# Reading a nanobody interface, mutant by mutant

The target is a WYL domain-containing protein from Domibacillus.

Target sequence: MNGLFQASLEEQKPIVIMYITEDRVITDRNIIVRKIHLEYIRAYCMKRGGLRTFKRENTLAVAKPKKRREGYA

Starting nanobody, numbered sequentially along the chain: QVQLVESGGGLVQAGGSLRLSCAASGFTVSDGPHGWYRQAPGKQRELVAAITAGGMTAYADFVKGRFTISRGNAKNTVYLQMNSLSVEDTAVYYCATNLLDEYTGRYTMYWGQGTQVTVSS

Computed backbone of the complex, before any changes:
């Protein structure tokens, strides 16, 4: 997990995270990492267009974005 | 309208297997993330497994490789394969998704009714 966060930070390229909210809502988010903290990640959230703080403990998975497929909405 | 209907629960002996199904209607299972949750008596509902729209998966630590979440686009269904079950897995299992509610403009969790899994020793 840290390797993808570090690569996003250094290259300013998007990654996808699976994030669970405090209310246990599953979300997926495209982010560009801006700061890696001990318990938090600060990242630009592409969908909302702003910086957000993500708790590391609520970040369940991380991956590189997949290529866009024909018919993607 | 969005509906999720769980099936496949039941009574099983420890060490056994069950496959839960979550049939979706009113949307396509690839439109959003899905989760399987469980709630045992007297405990809070907890996440068991999740799959994103893009197919990335995650599991709670207690799963320990015993469960697999997947989806079948042809049947518009999300699955949870549960192997090596123990009495501690006894709970009501719920499937859920997080989708945009077109009426309110907000993302909302939609839940199934739950299916009971009971593991006997």
């Amino acid at each position: 997990m840290n390797g993808l966060f570090q690569a996003s930070l250094e290259e300013q390229k998007p990654i996808v995270i699976m994030y669970i909210t405090e209310d246990r809502v599953i979300t997926d988010r495209n982010i560009i990492v801006r700061k890696i903290h001990l318990e938090y990640i600060r990242a630009y959230c592409m969908k909302r267009g702003g910086l957000r703080t993500f708790k590391r403990e609520n970040t369940l998975a991380v991956a590189k974005p997949k290529k866009r497929r024909e018919g993607y909405a | 309208q969005v509906q999720l209907v769980e099936s496949g629960g039941g009574l099983v002996q420890a060490g056994g297997s069950l496959r839960l199904s979550c049939a979706a209607s009113g949307f396509t299972v690839s439109d959003g993330p899905h989760g399987w949750y469980r709630q045992a008596p007297g405990k809070q509902r907890e996440l068991v497994a999740a799959i994103t729209a893009g197919g990335m998966t995650a599991y709670a630590d207690f799963v320990k490789g015993r469960f697999t979440i997947s989806r079948g686009n042809a049947k518009n269904t999300v699955y949870l394969q549960m192997n090596s079950l123990s009495v501690e897995d006894t709970a009501v299992y719920y499937c859920a998704t997080n989708l945009l509610d077109e009426y309110t403009g907000r993302y909302t969790m939609y839940w199934g009714q739950g299916t009971q899994v009971t593991v006997s020793s």

All structures and binding effects here are computed predictions, not measurements.

## 1. G35Y and T57K

Are G35Y and T57K likely to strengthen binding? No, they are predicted to weaken it, and the starting design remains the current lead. The nanobody's Gly35, in CDR1, only grazes target Ile26, while Thr57, in CDR2, brushes target Met18 and Ala61. The mutant cannot be placed reliably on the target. There may be no room for a tyrosine ring where glycine sat, though the lysine could also be responsible.

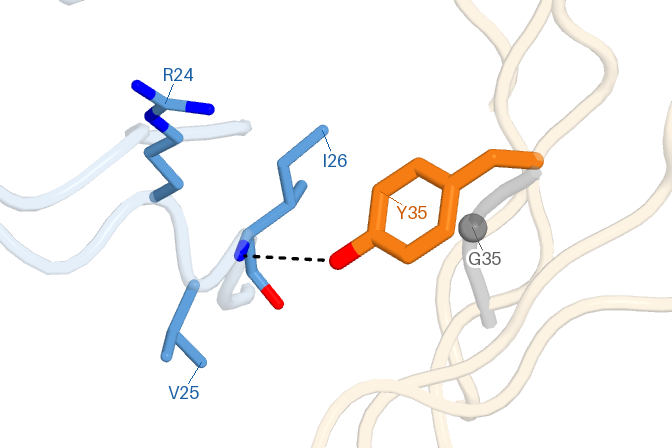
G35Y, with the old residue in gray, the new side chain in orange, and target Arg24, Val25 and Ile26 in blue. Throughout, dashed lines are the polar contacts of just the one model drawn; a bond that most other predictions lack is treated as absent in the text.

## 2. P33W and T52K

Do P33W and T52K do anything to binding at all? Yes, they are predicted to weaken it, so neither is kept. In the current lead, CDR1's Pro33 rests against target Ile26 and Thr27, and CDR2's Thr52 against target Met18 and Asp28. Both replacements are much larger, and no convincing complex emerges. Crowding may outweigh any attraction between the lysine and target Asp28.

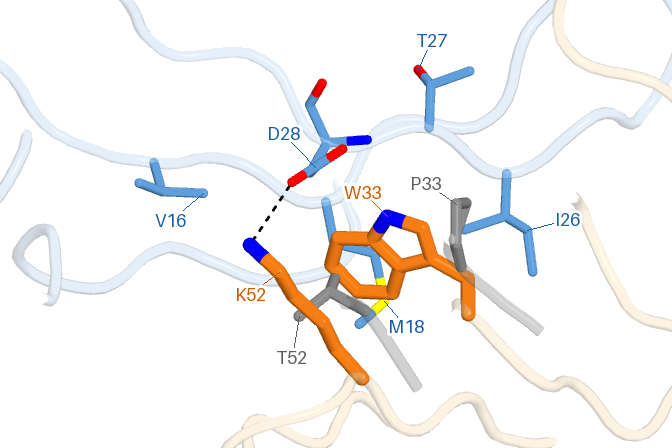
P33W and T52K beside target Met18, Ile26, Thr27 and Asp28.

## 3. T52S and Y107H

Quick sanity check on T52S with Y107H: gain, loss, or wash? A predicted gain, and this mutant becomes the current lead. Serine keeps threonine's hydroxyl but drops its methyl, staying against target Met18 while losing contact with Asp28. In CDR3, Tyr107's hydrogen bond to target Lys47 gives way to a histidine that skims Lys47 and Arg48. The nanobody's Ala58 also loses contact with target Met18. These thinner contacts don't explain the improvement.

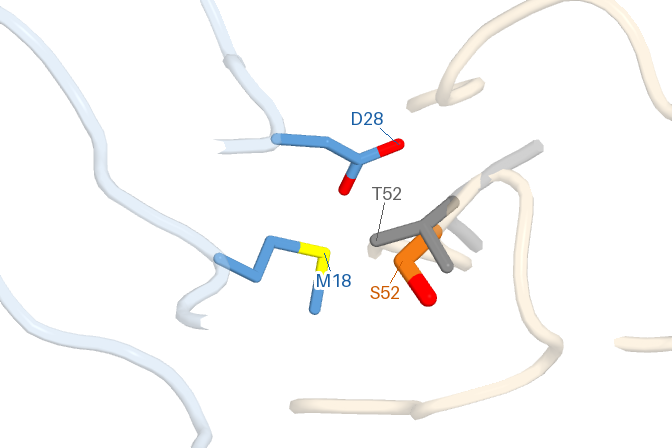
T52S next to target Met18 and Asp28.

## 4. A53R and H107W

Should we expect tighter binding from A53R and H107W? Yes, likely, and both are carried into the current lead. CDR2's Ala53 hydrogen-bonds to target Asp28 through its backbone. Arginine keeps that bond, lies against Asp28 and forms a salt bridge with its negative side chain, adding hydrogen bonds to Asp28's backbone and target Tyr72.

Meanwhile, the nanobody's Trp107 sets its broad ring against target Thr27, replacing histidine's faint contacts, and Ser52 now reaches target Asp28. The charge pairing is an appealing explanation, but either mutation could contribute.

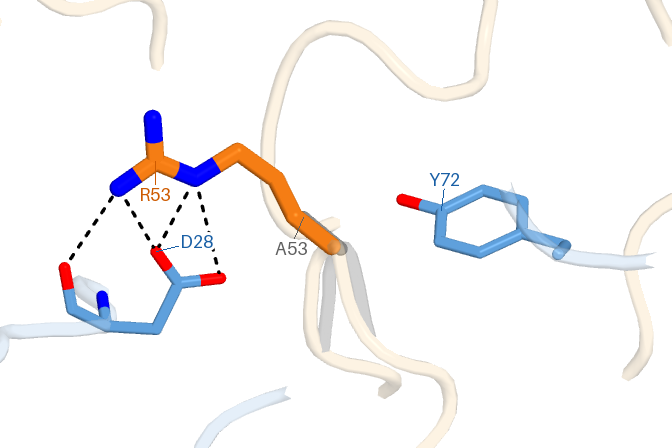
A53R with target Asp28 and Tyr72.

## 5. S30A and P33Q

Do S30A and P33Q make any difference? Yes, predicted binding is far weaker, and the current lead stays. Both sit in CDR1, where Ser30 has no lasting contact but Pro33 now nestles against target Ile26, Thr27 and Asp28. The mutant has no dependable binding position. Trading a compact, rigid ring for flexible, polar glutamine seems the likelier cause.

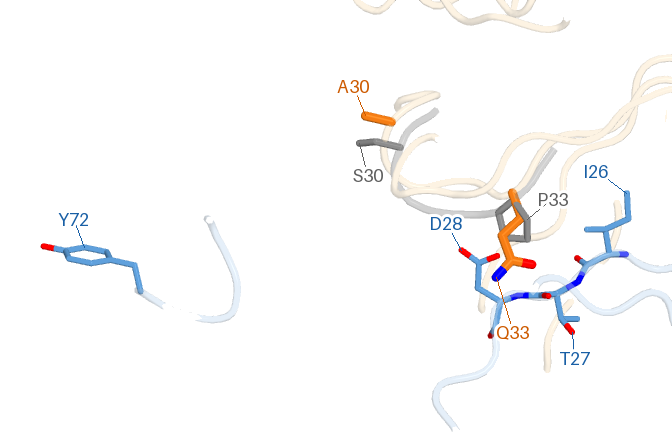
P33Q and S30A with target Ile26, Thr27, Asp28 and Tyr72.

## 6. P33S and E102Y

P33S with E102Y: gain, loss, or wash? A predicted loss, so both are dropped. The nanobody's Ser33 still meets target Ile26 and hydrogen-bonds to Asp28, but lacks proline's contact with Thr27. Nanobody Arg53 also loses its bond to target Asp28's backbone. CDR3 position 102 has no steady contact as glutamate or tyrosine, suggesting that a new hydrogen bond may not make up for proline's fit.

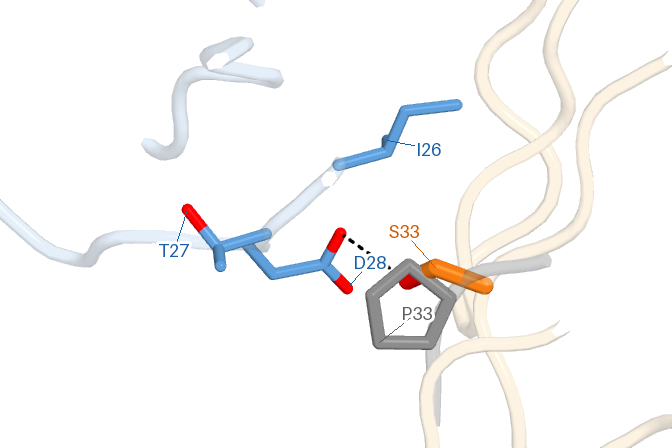
P33S alongside target Ile26, Thr27 and Asp28.

## 7. S52R and G105L

Are S52R and G105L likely to help? No, they are expected to weaken binding greatly, and the current lead stands. The nanobody's small Ser52 fits against target Met18 and Asp28, while CDR3's Gly105 just reaches target Arg48. The mutant's placement is too uncertain to read contacts from. Arginine might be too long for its site despite the nearby acid, and leucine could restrict a loop that relies on glycine's flexibility.

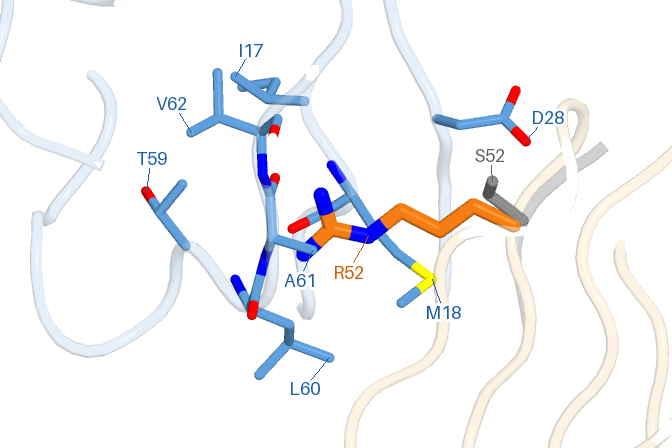
S52R, overlaid on the earlier design's pose, near target Met18, Asp28, Leu60 and Ala61.

## 8. P33E and T57Q

Do P33E and T57Q affect binding at all? Yes, they are predicted to weaken it sharply, and neither goes forward. The nanobody gives up Pro33, seated on the target strand from Ile26 to Asp28, and Thr57, only lightly against target Met18 and Ala61. No reliable complex results. Glutamate may both loosen CDR1 and put a negative charge uncomfortably near target Asp28.

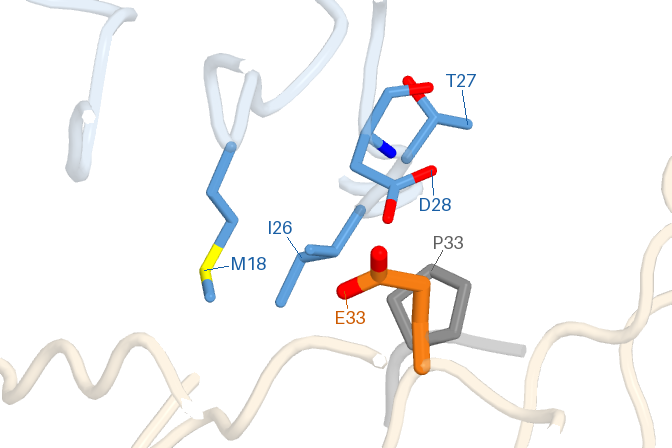
P33E with target Met18, Ile26, Thr27 and Asp28.

## 9. S52G and M56G

Quick check on S52G plus M56G: better, worse, or level? Far worse in the prediction, leaving the current lead unchanged. CDR2's Met56 spreads across a hydrophobic target patch of Val16, Ile17, Met18, Ala61, Val62 and Ala63. The glycines remove that side chain and the one at Ser52, beside target Met18 and Asp28. Lost packing and a floppier loop could both explain why the mutant finds no clear docking position.

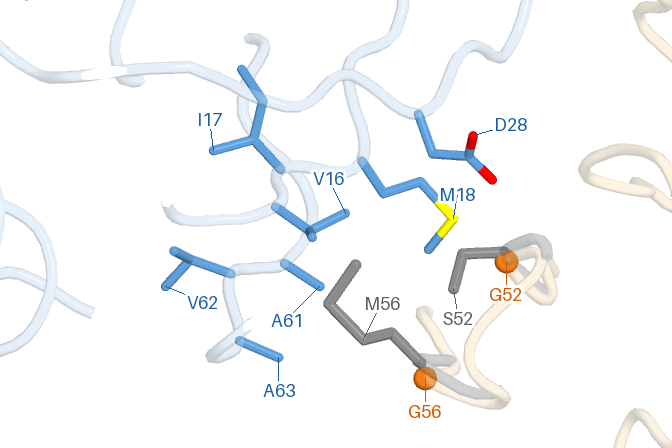
M56G and S52G, overlaid on the earlier design's pose, with target Val16 to Met18, Asp28 and Ala61 to Ala63.

## 10. S52T and N98F

Are S52T and N98F predicted to strengthen binding? No, they are expected to weaken it greatly, so the current lead holds. CDR3's Asn98 hydrogen-bonds to the backbone of target Ile26, which a phenylalanine side chain cannot do, and the mutant's bound arrangement is unresolved. Threonine at nanobody position 52 sat against target Met18 and Asp28 in the starting design, so suspicion falls mainly on N98F.

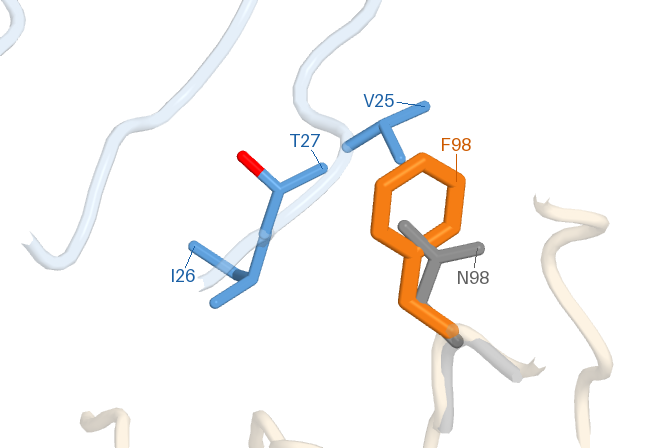
N98F, overlaid on the earlier design's pose, beside target Val25, Ile26 and Thr27.

## 11. S52F and N98F

Does pairing S52F with N98F change binding? Yes, it is predicted to fall far below the current lead's, and the pair is set aside. Bulky rings replace the nanobody's small polar groups facing target Met18 and Asp28 and the Ile26 backbone. Again there is no trustworthy complex. Because N98F is shared with the previous mutant, this says little about Phe52 itself.

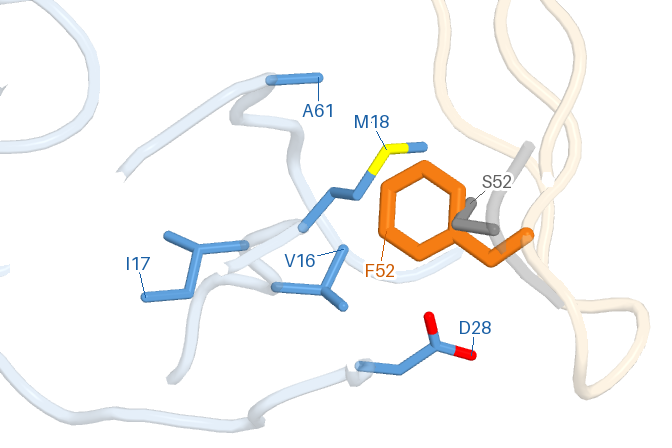
S52F among target Val16, Ile17, Met18, Asp28 and Ala61.

## 12. R53K and N98D

R53K and N98D: gain, loss, or wash? A large predicted loss, and neither is kept. With no dependable structure for the mutant, chemistry is our only guide. Lysine retains the charge of nanobody Arg53 but offers fewer ways to hydrogen-bond around target Asp28. Aspartate matches nanobody Asn98 in size but lacks the amide donor that may secure target Ile26's backbone.

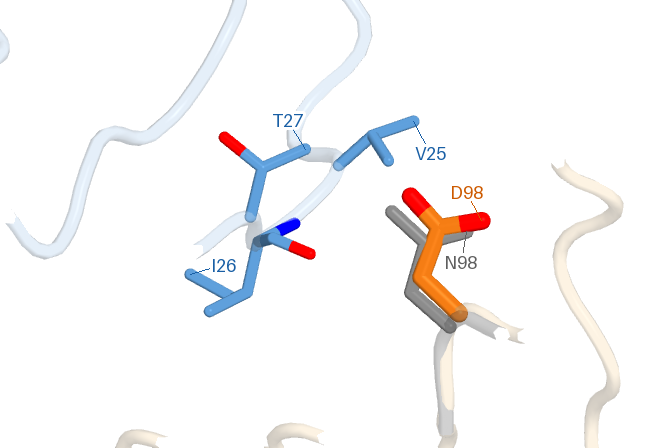
N98D, overlaid on the earlier design's pose, with target Val25, Ile26 and Thr27.

## 13. A50F and A58L

Are A50F and A58L likely to improve binding? No, they are predicted to weaken it severely, and both alanines stay. In CDR2, Ala50 lies against target Met18 and Ile26, and Ala58 against target Leu60. Larger hydrophobic groups match those partners chemically, yet the mutant cannot be docked convincingly. The alanines may already fill the available space.

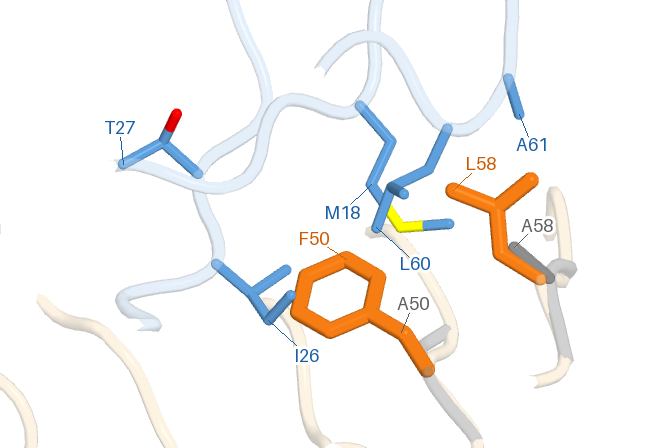
A50F and A58L, overlaid on the earlier design's pose, near target Met18, Ile26 and Leu60.

## 14. M56N and W107Y

Do M56N and W107Y do anything to binding? Yes, they are expected to weaken it, so the current lead remains. Shorter and polar, nanobody Asn56 only skims target Met18, Ala61 and Ala63 in the patch methionine covered. Nanobody Tyr107 trades tryptophan's contact with target Thr27 for a glancing one with Lys47. Target Asp28 also loses its contact with nanobody Ser52 and its backbone's bond to Arg53. Poorer hydrophobic coverage plausibly contributes.

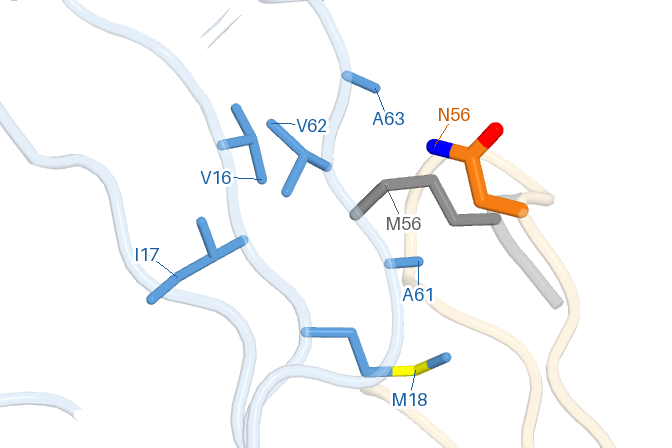
M56N facing target Val16 to Met18 and Ala61 to Ala63.

## 15. E102P and W107Y

Quick sanity check on E102P with W107Y: gain, loss, or wash? A predicted gain, making this the current lead. Nanobody Tyr107 again leaves target Thr27 and grazes Lys47, while nanobody Leu100 loses its contact with that lysine. Pro102, like the glutamate before it, has no steady target contact. The contacts don't account for the gain. Proline might stiffen CDR3 helpfully, but its effect is not isolated.

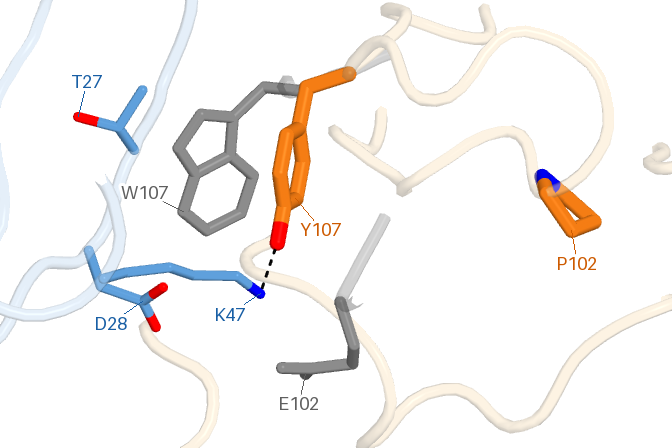
W107Y and E102P with target Thr27, Asp28 and Lys47.

## 16. N98S and M109W

Are N98S and M109W likely to strengthen binding? No, they are predicted to weaken it greatly, and neither is adopted. In CDR3, Ser98 preserves the hydrogen bond to target Ile26's backbone, and Trp109 extends methionine's contact with target Val25 to Ile26. Nanobody Leu100 regains target Lys47, and Tyr107 reaches target Thr27 and bonds to Asp28's backbone.

However, nanobody Arg53 loses its own bond to that backbone, and Ser52 parts from target Asp28. These losses may matter, though the contacts don't readily explain so large a drop.

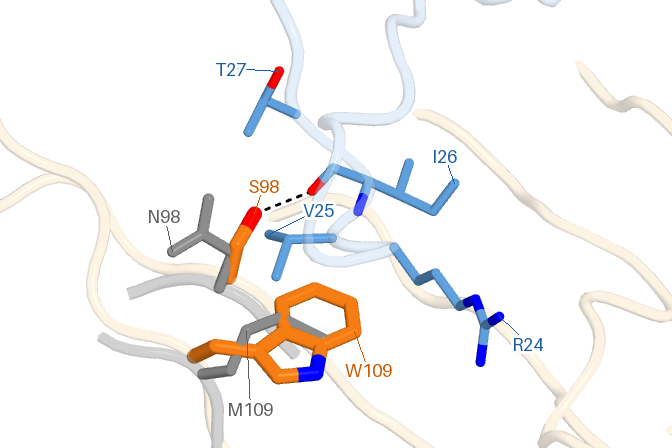
M109W and N98S along target Arg24, Val25, Ile26 and Thr27.

## What this target wants from a binder

The best design is mutant 15, which carries T52S, A53R and E102P, with position 107 back at tyrosine. It ranks far above the start, and its predicted interface is moderately confident.

Final sequence: QVQLVESGGGLVQAGGSLRLSCAASGFTVSDGPHGWYRQAPGKQRELVAAISRGGMTAYADFVKGRFTISRGNAKNTVYLQMNSLSVEDTAVYYCATNLLDPYTGRYTMYWGQGTQVTVSS

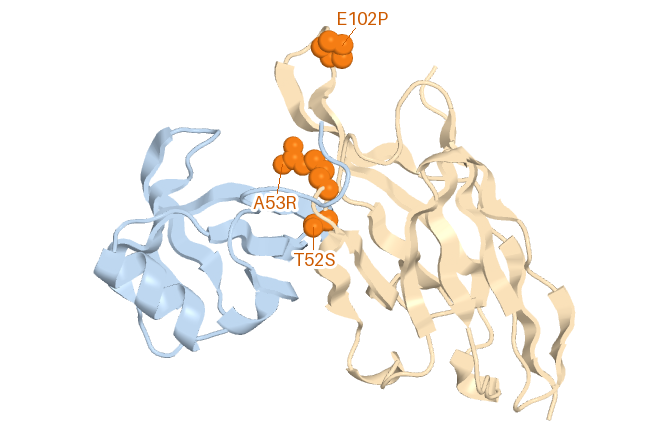
The final complex, with the target in pale blue, the nanobody in pale orange, and side chains that differ from the start as orange spheres.

The predictions favor a binder that follows the target strand from Arg24 to Asp28 with hydrogen bonds. Framework residues Tyr37, Gln44 and Arg45 bond to target Arg24, CDR3's Asn98 bonds to target Ile26's backbone, and CDR2's Arg53 meets target Asp28 with a complementary charge. The nanobody's compact Pro33 sits against this strand, and its Met109 covers target Val25.

On the neighboring hydrophobic surface, they favor a long nonpolar side chain at nanobody position 56, with framework Leu47 against target Ile20, Ile26 and Leu60. Small residues suit the nearby nanobody positions: alanine at 50 and 58, and serine at 52.

They disfavor replacing the nanobody's Pro33, shortening Met56, changing Asn98, or adding bulk at 50, 52 and 58. Since mutations came in pairs, these preferences are inferences, best supported at positions 33 and 98, where several different replacements all accompany weaker predicted binding.